The target is UPF0237 protein GT601_13760 from Acidaminobacter sp., possibly a single domain of it.

Target sequence: MGAIQLKAVITVLGKDRPGIIAKIATALYEREVNIDDISQTIMQGLFTMVMIVDLGKLNTNIEELQAKMQEVENELGMQIRVKREEVFTAMHQI

Starting nanobody, numbered sequentially along the chain: QVQLQESGGGLVQAGGSLRLSCAASGSSFIIIGMGWYRQAPGKQREFVAISLGRGDHLAGSVKGRFTISRDNAKNTVYLQMNSLEPEDTAVYYCNVVTRRGEYWGQGTQVTVSA

Predicted complex (target, then binder):
Amino acid sequence: MGAIQLKAVITVLGKDRPGIIAKIATALYEREVNIDDISQTIMQGLFTMVMIVDLGKLNTNIEELQAKMQEVENELGMQIRVKREEVFTAMHQI
Amino acid sequence: QVQLQESGGGLVQAGGSLRLSCAASGSSFIIIGMGWYRQAPGKQREFVAISLGRGDHLAGSVKGRFTISRDNAKNTVYLQMNSLEPEDTAVYYCNVVTRRGEYWGQGTQVTVSA
């Protein structure tokens, strides 16, 4: 039985402030989500980040992860989007 | 602001190939990432591939069949789609993240017939 690699892209945009990476990374760590790659920049007070994450060991579900990212978005005043790969299975198994 | 011009979609038989392209244009922008997403009817939009410049990442369902590449001089990202299957049928969307924002293309239809 092979594990399906499930990737997602998280984008974070908004006004720079302390704690952005820490809050997002902590939420991911608590859910056993690995960060495979990250590209981040700050220009003139604007924070922009793209993260590639591996959801293969996610200890919750995608809806809970998205709800947590919404919570972090509201707390930080940032735009956070989780854009994922859908798991494809044979139609008769879903 | 940034404008995206997508091209390369169409109808192809299973086993065939298509190449999508997406050119970003506009004034004074720096690209963080360029990629592709797709949405089949009645399904949610899903990640296909992204290039961060120093690294490329593909969804597991297309790894080995699709390749992403960039031409940084033209601010253009390409998706080479080989060994296409009917399950690849979807509208494919270009996505570009810059230092100033995230932009989506209008989508291009890819239809793979059995």
């Amino acid at each position: 039985m092979g594990a399906i690699q499930l990737k997602a892209v998280i984008t974070v945009l908004g006004k720079d402030r302390p704690g952005i990476i820490a809050k997002i990374a902590t939420a991911l760590y608590e859910r056993e989500v690995n960060i495979d790659d990250i590209s981040q920049t700050i220009m003139q007070g604007l924070f922009t980040m793209v993260m590639i994450v591996d959801l293969g060991k996610l200890n919750t579900n995608i809806e809970e992860l998205q709800a947590k990212m919404q919570e972090v978005e509201n707390e930080l005043g940032m735009q956070i989007r989780v854009k994922r790969e859908e798991v494809f299975t044979a139609m008769h198994q879903i | 602001q940034v404008q995206l011009q997508e091209s390369g979609g169409g109808l192809v038989q299973a086993g065939g190939s298509l190449r999508l392209s997406c050119a970003a244009s506009g004034s004074s922008f720096i690209i963080i990432g360029m990629g592709w997403y797709r949405q089949a009817p009645g399904k949610q939009r899903e990640f296909v591939a992204i290039s961060l410049g120093r690294g490329d990442h593909l969804a597991g369902s297309v790894k080995g069949r699709f390749t992403i590449s960039r031409d940084n001089a033209k601010n253009t990202v390409y998706l080479q789609m080989n060994s296409l299957e009917p399950e690849d049928t979807a509208v494919y969307y270009c996505n570009v993240v810059t230092r100033r924002g995230e932009y989506w293309g209008q989508g291009t239809q890819v239809t793979v017939s059995a």

All structures and outcomes here come from prediction, and none from measurement.

The first mutant combines I50V and R99K. In the binder's CDR2, Ile50 rests on target Val9 and Ile52, while Arg99 in CDR3 lies against target Thr41 and Met43 and hydrogen-bonds through its backbone to Thr48. As long as this pair is included, the binder is predicted to fall far short of the parent sequence, the best design so far. No reliable bound structure emerges, and we cannot tell which substitution is responsible.

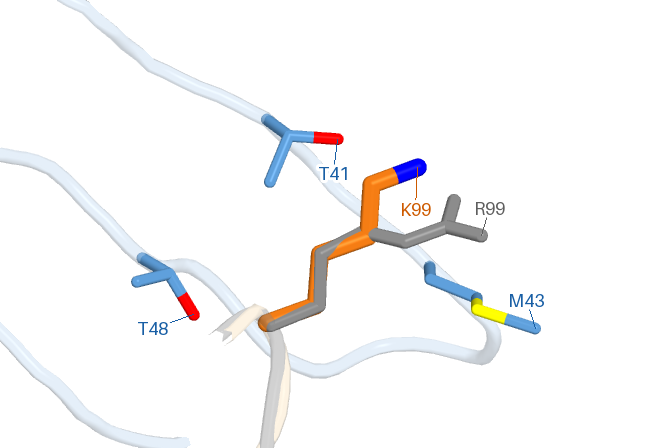
R99K overlaid on the parent's pose near target Thr41, Met43 and Thr48, with the old side chain gray, the new one orange and target residues blue. Only one of the repeated predictions is pictured each time, with dashes for its possible hydrogen bonds; the description keeps to bonds found in a majority of the models.

I50A alone shortens the side chain that meets target Val9 and Ile52. Predicted affinity drops sharply, and the complex cannot be modelled with confidence. A lone methyl group probably leaves too much of this hydrophobic patch uncovered.

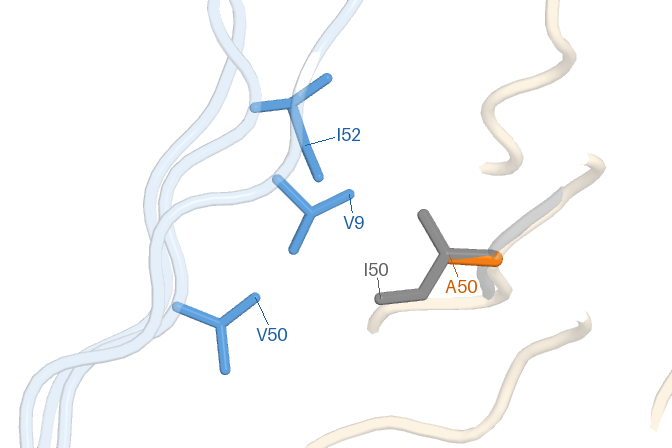
I50A overlaid on the parent's pose beside target Val9, Val50 and Ile52.

R99A removes the long, charged side chain lying along target Thr41 and Met43. Scoring against the target places this mutant above the parent, and it becomes the new parent sequence. Ala99 gives up Thr41 but keeps Met43 and the backbone hydrogen bond to Thr48. Arginine may be costly to accommodate against these uncharged residues.

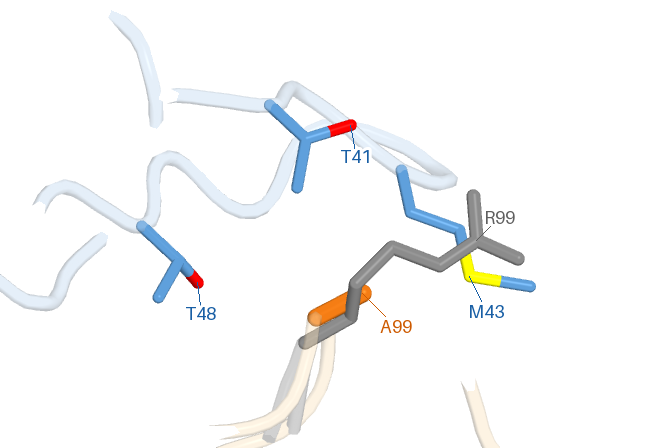
R99A with target Thr41, Met43 and Thr48.

Next come F29D and L58V. Phe29 in CDR1 has no consistent contact, and Leu58 in CDR2 only grazes target Lys7. In this mutant, predicted recognition of the target is better, so both substitutions are kept. Asp29 brushes Met43 and Val58 still grazes Lys7, while binder Ile32 gains a backbone hydrogen bond to Ser39 and contact with Met49. CDR1 may be settling more closely, though neither substitution can be credited alone.

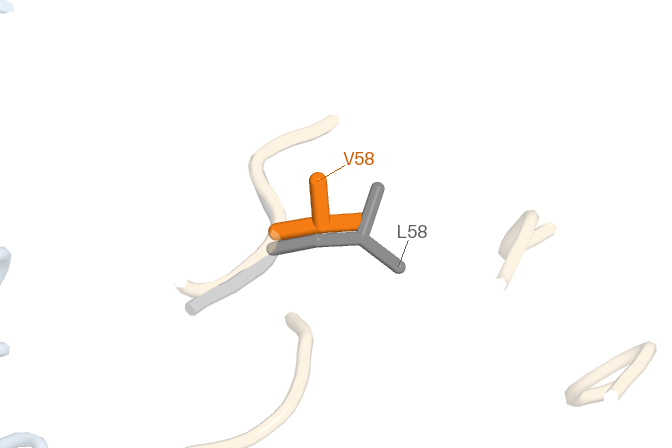
L58V, with no target residue near enough to be drawn.

L52V, A99G and R100P change two loops at once. Binder Leu52 covers target Asp37, Ser39, Val50 and Ile52, Ala99 meets Met43 and Thr48, and Arg100 hydrogen-bonds to Gln44. With these substitutions, the predicted hold on the target loosens greatly, leaving no credible complex. Valine shortens the reach of CDR2, and glycine followed by proline could reshape CDR3, so either loop might be at fault.

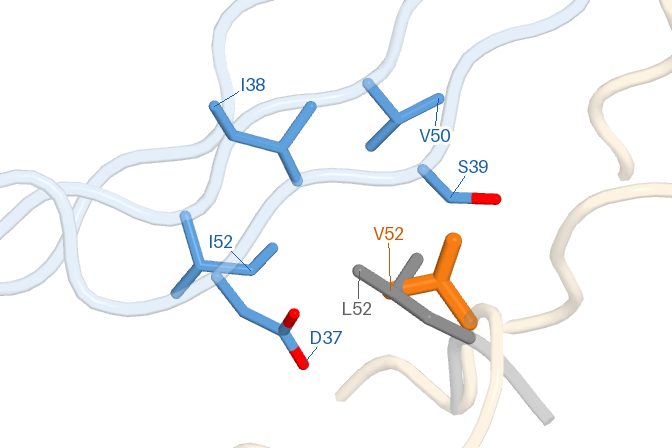
L52V overlaid on the parent's pose near target Asp37, Ile38, Ser39, Val50 and Ile52.

I50L and R54V both fall in CDR2, where Ile50 sits on target Val9 and Ile52, and Arg54 now only skims Asp37 and Ile38. A binder carrying both is expected to perform far worse than the parent sequence. Its placement is too uncertain to read. Leucine branches differently from isoleucine, and valine removes a positive charge near Asp37, but the two effects cannot be separated.

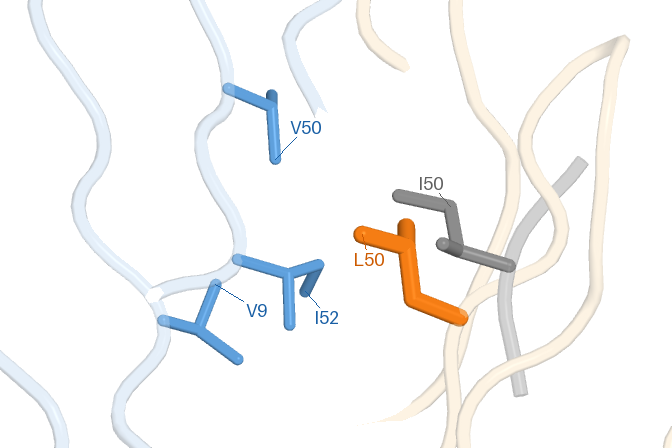
I50L with target Val9, Val50 and Ile52.

Now consider I30L, I32H and G53R. Ile30 in CDR1 and Gly53 in CDR2 have no lasting contacts, whereas Ile32 lies across target Ser39, Thr41, Thr48, Met49 and Val50. Predicted affinity goes up, and this mutant becomes the parent sequence. His32 hydrogen-bonds to Ser39, Thr41 and Thr48 and also meets Gln40 and Val50. Leu30 reaches Thr41 and Arg53 brushes Ser39, although Leu52 leaves Ser39 and Ala99 loses its bond to Thr48. A polar ring plausibly suits this cluster of hydroxyl groups better than a hydrocarbon does, but the gain belongs to the three substitutions together.

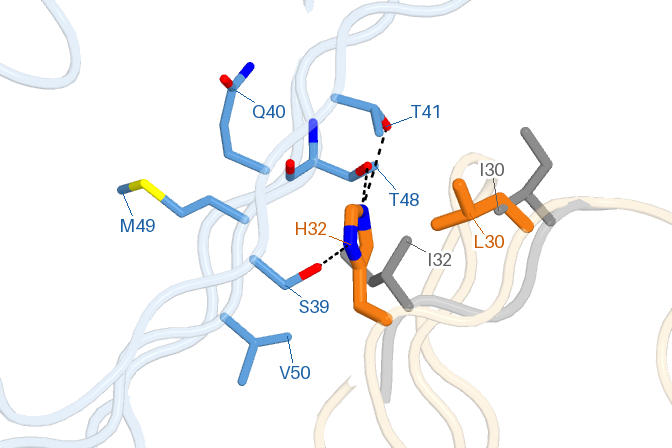
I32H and I30L with target Ser39, Gln40, Thr41, Thr48, Met49 and Val50.

G33A adds a methyl group at a CDR1 position with no regular target contact. The calculation puts it level with the parent sequence, which is retained. Ala33 touches target Val50 while His32 loses that contact, so one interaction seems simply to replace another.

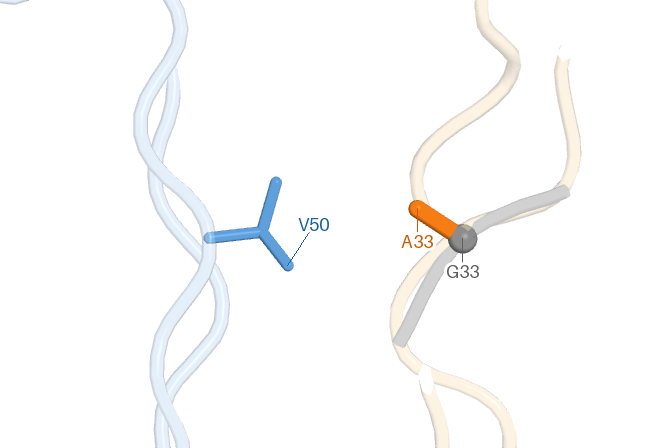
G33A beside target Val50.

I50T puts a smaller, partly polar residue in place of the isoleucine resting on target Val9. Predicted recognition is intact but no better, and the parent stays. Thr50 lightly touches Val9 and Ile52, and binder Val97 picks up Thr11. Unlike alanine, threonine keeps isoleucine's beta branch, which may preserve enough shape, although alanine was tried in an earlier parent.

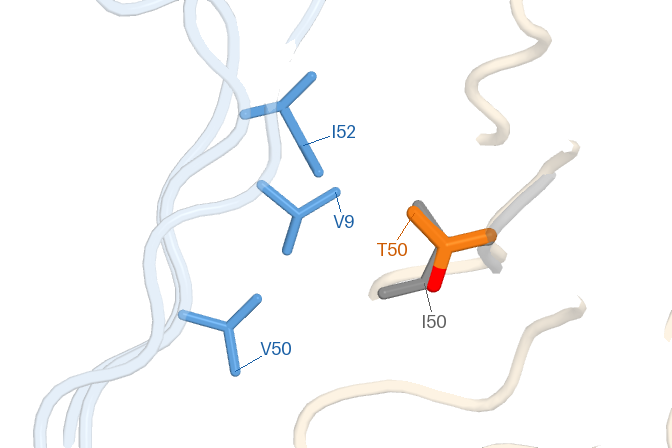
I50T with target Val9, Val50 and Ile52.

A99R restores arginine where the binder's alanine meets target Met43. The modelled hold on the target weakens drastically, and no dependable binding position is found. This agrees with R99A and suggests that the site prefers a small, neutral side chain to a long, charged one.

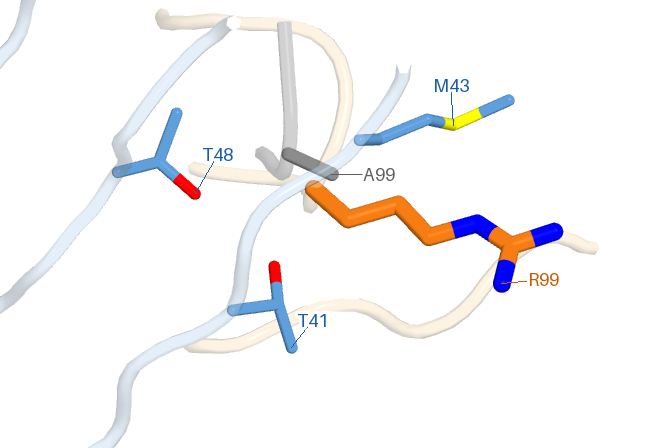
A99R with target Thr41, Met43 and Thr48.

L52Y introduces an aromatic ring where the binder's leucine now contacts target Asp37, Ile38 and Ile52. With tyrosine included, the binder is predicted to trail the parent sequence badly. Tyr52 hydrogen-bonds to Asp37 and lies against Ser39, Val50 and Ile52, and binder Leu30, His32 and Arg54 gain contacts too. However, binder His57 loses Asp37 altogether, and Phe47 loses Lys7. The larger ring may displace useful neighbors, which shows that new contacts need not mean a better interface.

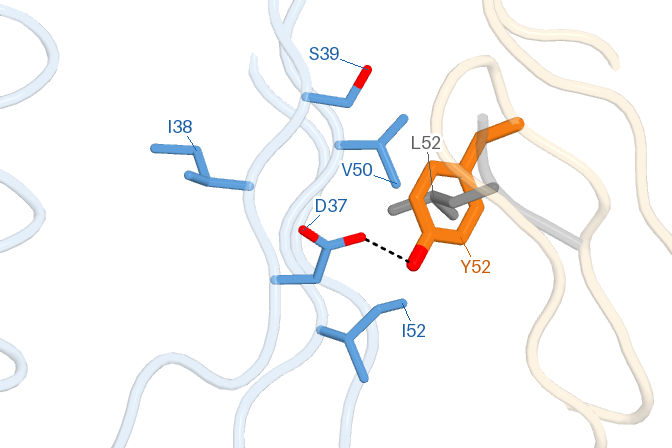
L52Y with target Asp37, Ile38, Ser39, Val50 and Ile52.

D29P, A59F and A99V span all three CDRs. Asp29 grazes target Met43, Ala99 rests on it, and Ala59 sits against Glu85. Predicted affinity falls steeply, with no trustworthy structure to inspect. Proline may constrain CDR1, or either enlarged side chain may crowd the target.

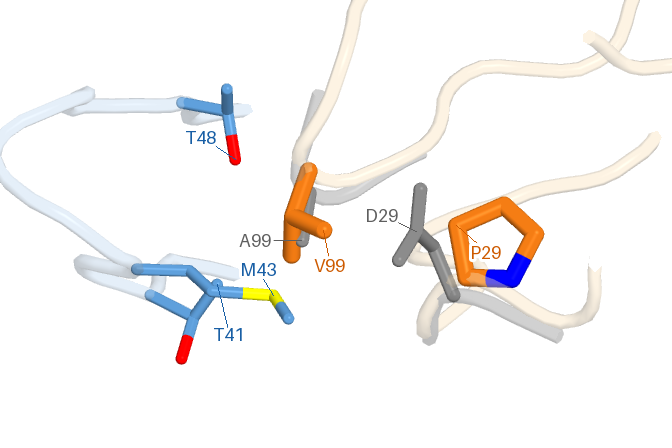
A99V and D29P with target Thr41, Met43 and Thr48.

D29R, L52V and E102S alter the light contact with target Met43, the leucine on Asp37, Ile38 and Ile52, and CDR3's salt bridge to Lys83, respectively. The prediction ranks this mutant far below the parent sequence and gives no convincing complex. Serine cannot form that salt bridge, but the charge reversal and the shorter valine could also contribute.

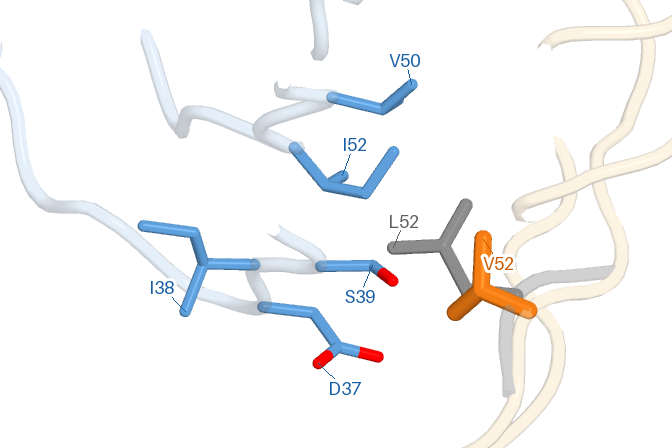
L52V overlaid on the parent's pose beside target Asp37, Ile38, Ser39, Val50 and Ile52.

H32F, I50V and L52F replace the histidine bonded to target Ser39, Thr41 and Thr48, the isoleucine on Val9, and the leucine on Asp37, Ile38 and Ile52. Predicted recognition is much poorer, and the binder finds no well-defined position. Phenylalanine cannot make histidine's side-chain hydrogen bonds, and a ring at 52 may crowd its neighbors as tyrosine seemed to, though no single cause is isolated.

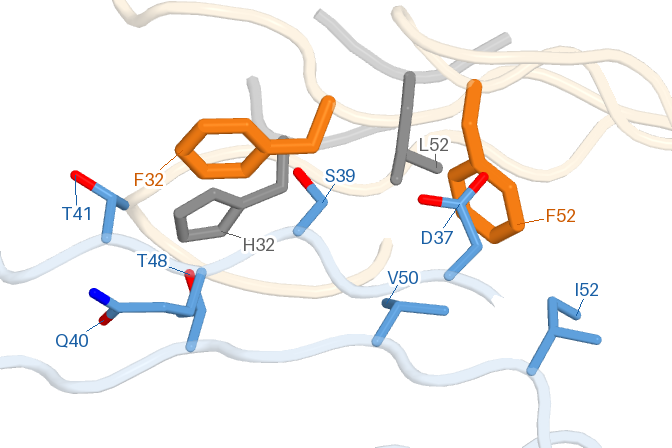
H32F and L52F with target Asp37, Ser39, Gln40, Thr41, Thr48, Val50 and Ile52.

Another mutant joins L52Y with R54K and V97T. Leu52 and, more faintly, Arg54 touch target Asp37 and Ile38, while Val97 in CDR3 rests on Val50. The computed hold on the target is far looser. Tyr52 again hydrogen-bonds to Asp37, and Lys54 adds a salt bridge to it and a hydrogen bond to the backbone of Ile38. Yet Thr97 leaves Val50 and merely skims Thr11, Leu13 and Thr48, binder Glu46 loses its hydrogen bond to Glu86, and Phe47 again loses Lys7. The new polar contacts apparently cannot make up for the tyrosine and the lost packing.

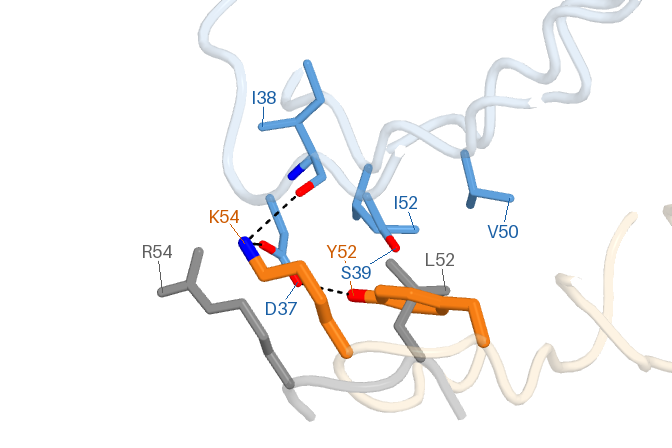
L52Y and R54K with target Asp37, Ile38, Ser39, Val50 and Ile52.

R100Q removes the charge from a CDR3 residue that now lies against target Met43. The mutant is expected to track the parent sequence closely and is not adopted. Gln100 only brushes Leu46, suggesting that the arginine's contact contributes little.

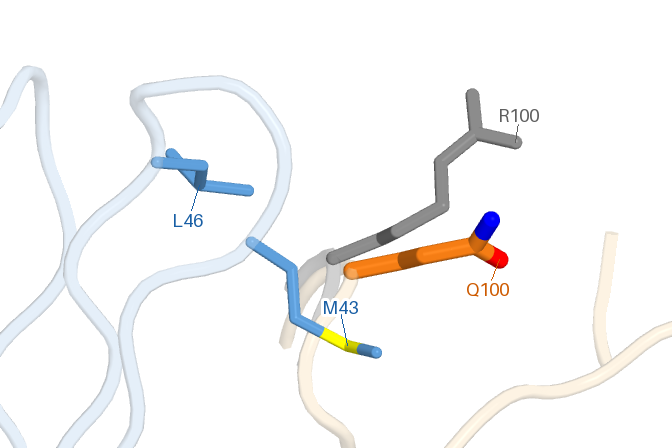
R100Q with target Met43 and Leu46.

The best design overall carries F29D, I30L, I32H, G53R, L58V and R99A. It is predicted to bind far better than the starting nanobody, with a confidently modelled interface.

Final sequence: QVQLQESGGGLVQAGGSLRLSCAASGSSDLIHGMGWYRQAPGKQREFVAISLRRGDHVAGSVKGRFTISRDNAKNTVYLQMNSLEPEDTAVYYCNVVTARGEYWGQGTQVTVSA

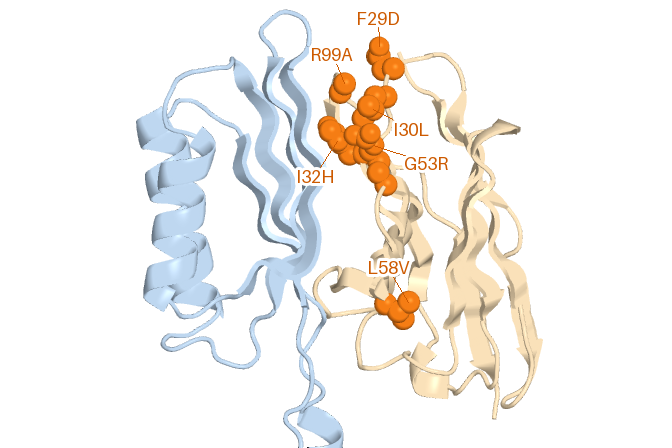
The final complex, with the target pale blue, the binder pale orange and side chains that differ from the start as orange spheres.

The predictions favor a binder that covers the target's strands with modestly sized side chains of matching polarity. Histidine at binder position 32, adopted along with Leu30 and Arg53, complements target Ser39, Thr41 and Thr48. Position 99 does best with alanine against Met43. Position 50 accepts isoleucine or threonine over Val9, and leucine is the preferred residue at 52, with His57 bonded to Asp37 and Val97 on Val50. Alanine at 33 and glutamine at 100 are tolerated without gain.

The best model also anchors the target's far end. Binder Tyr37, Glu102 and Trp104 gather around Lys83, Phe47 covers Lys7 and Val9 and pairs with the backbone of Arg84, and Glu46, Ala59 and Gly60 meet Glu85 and Glu86. None of these binder residues was varied alone, so their importance is inferred from structure. The substitutions the predictions most clearly disfavor are arginine at 99, alanine at 50 and tyrosine at 52.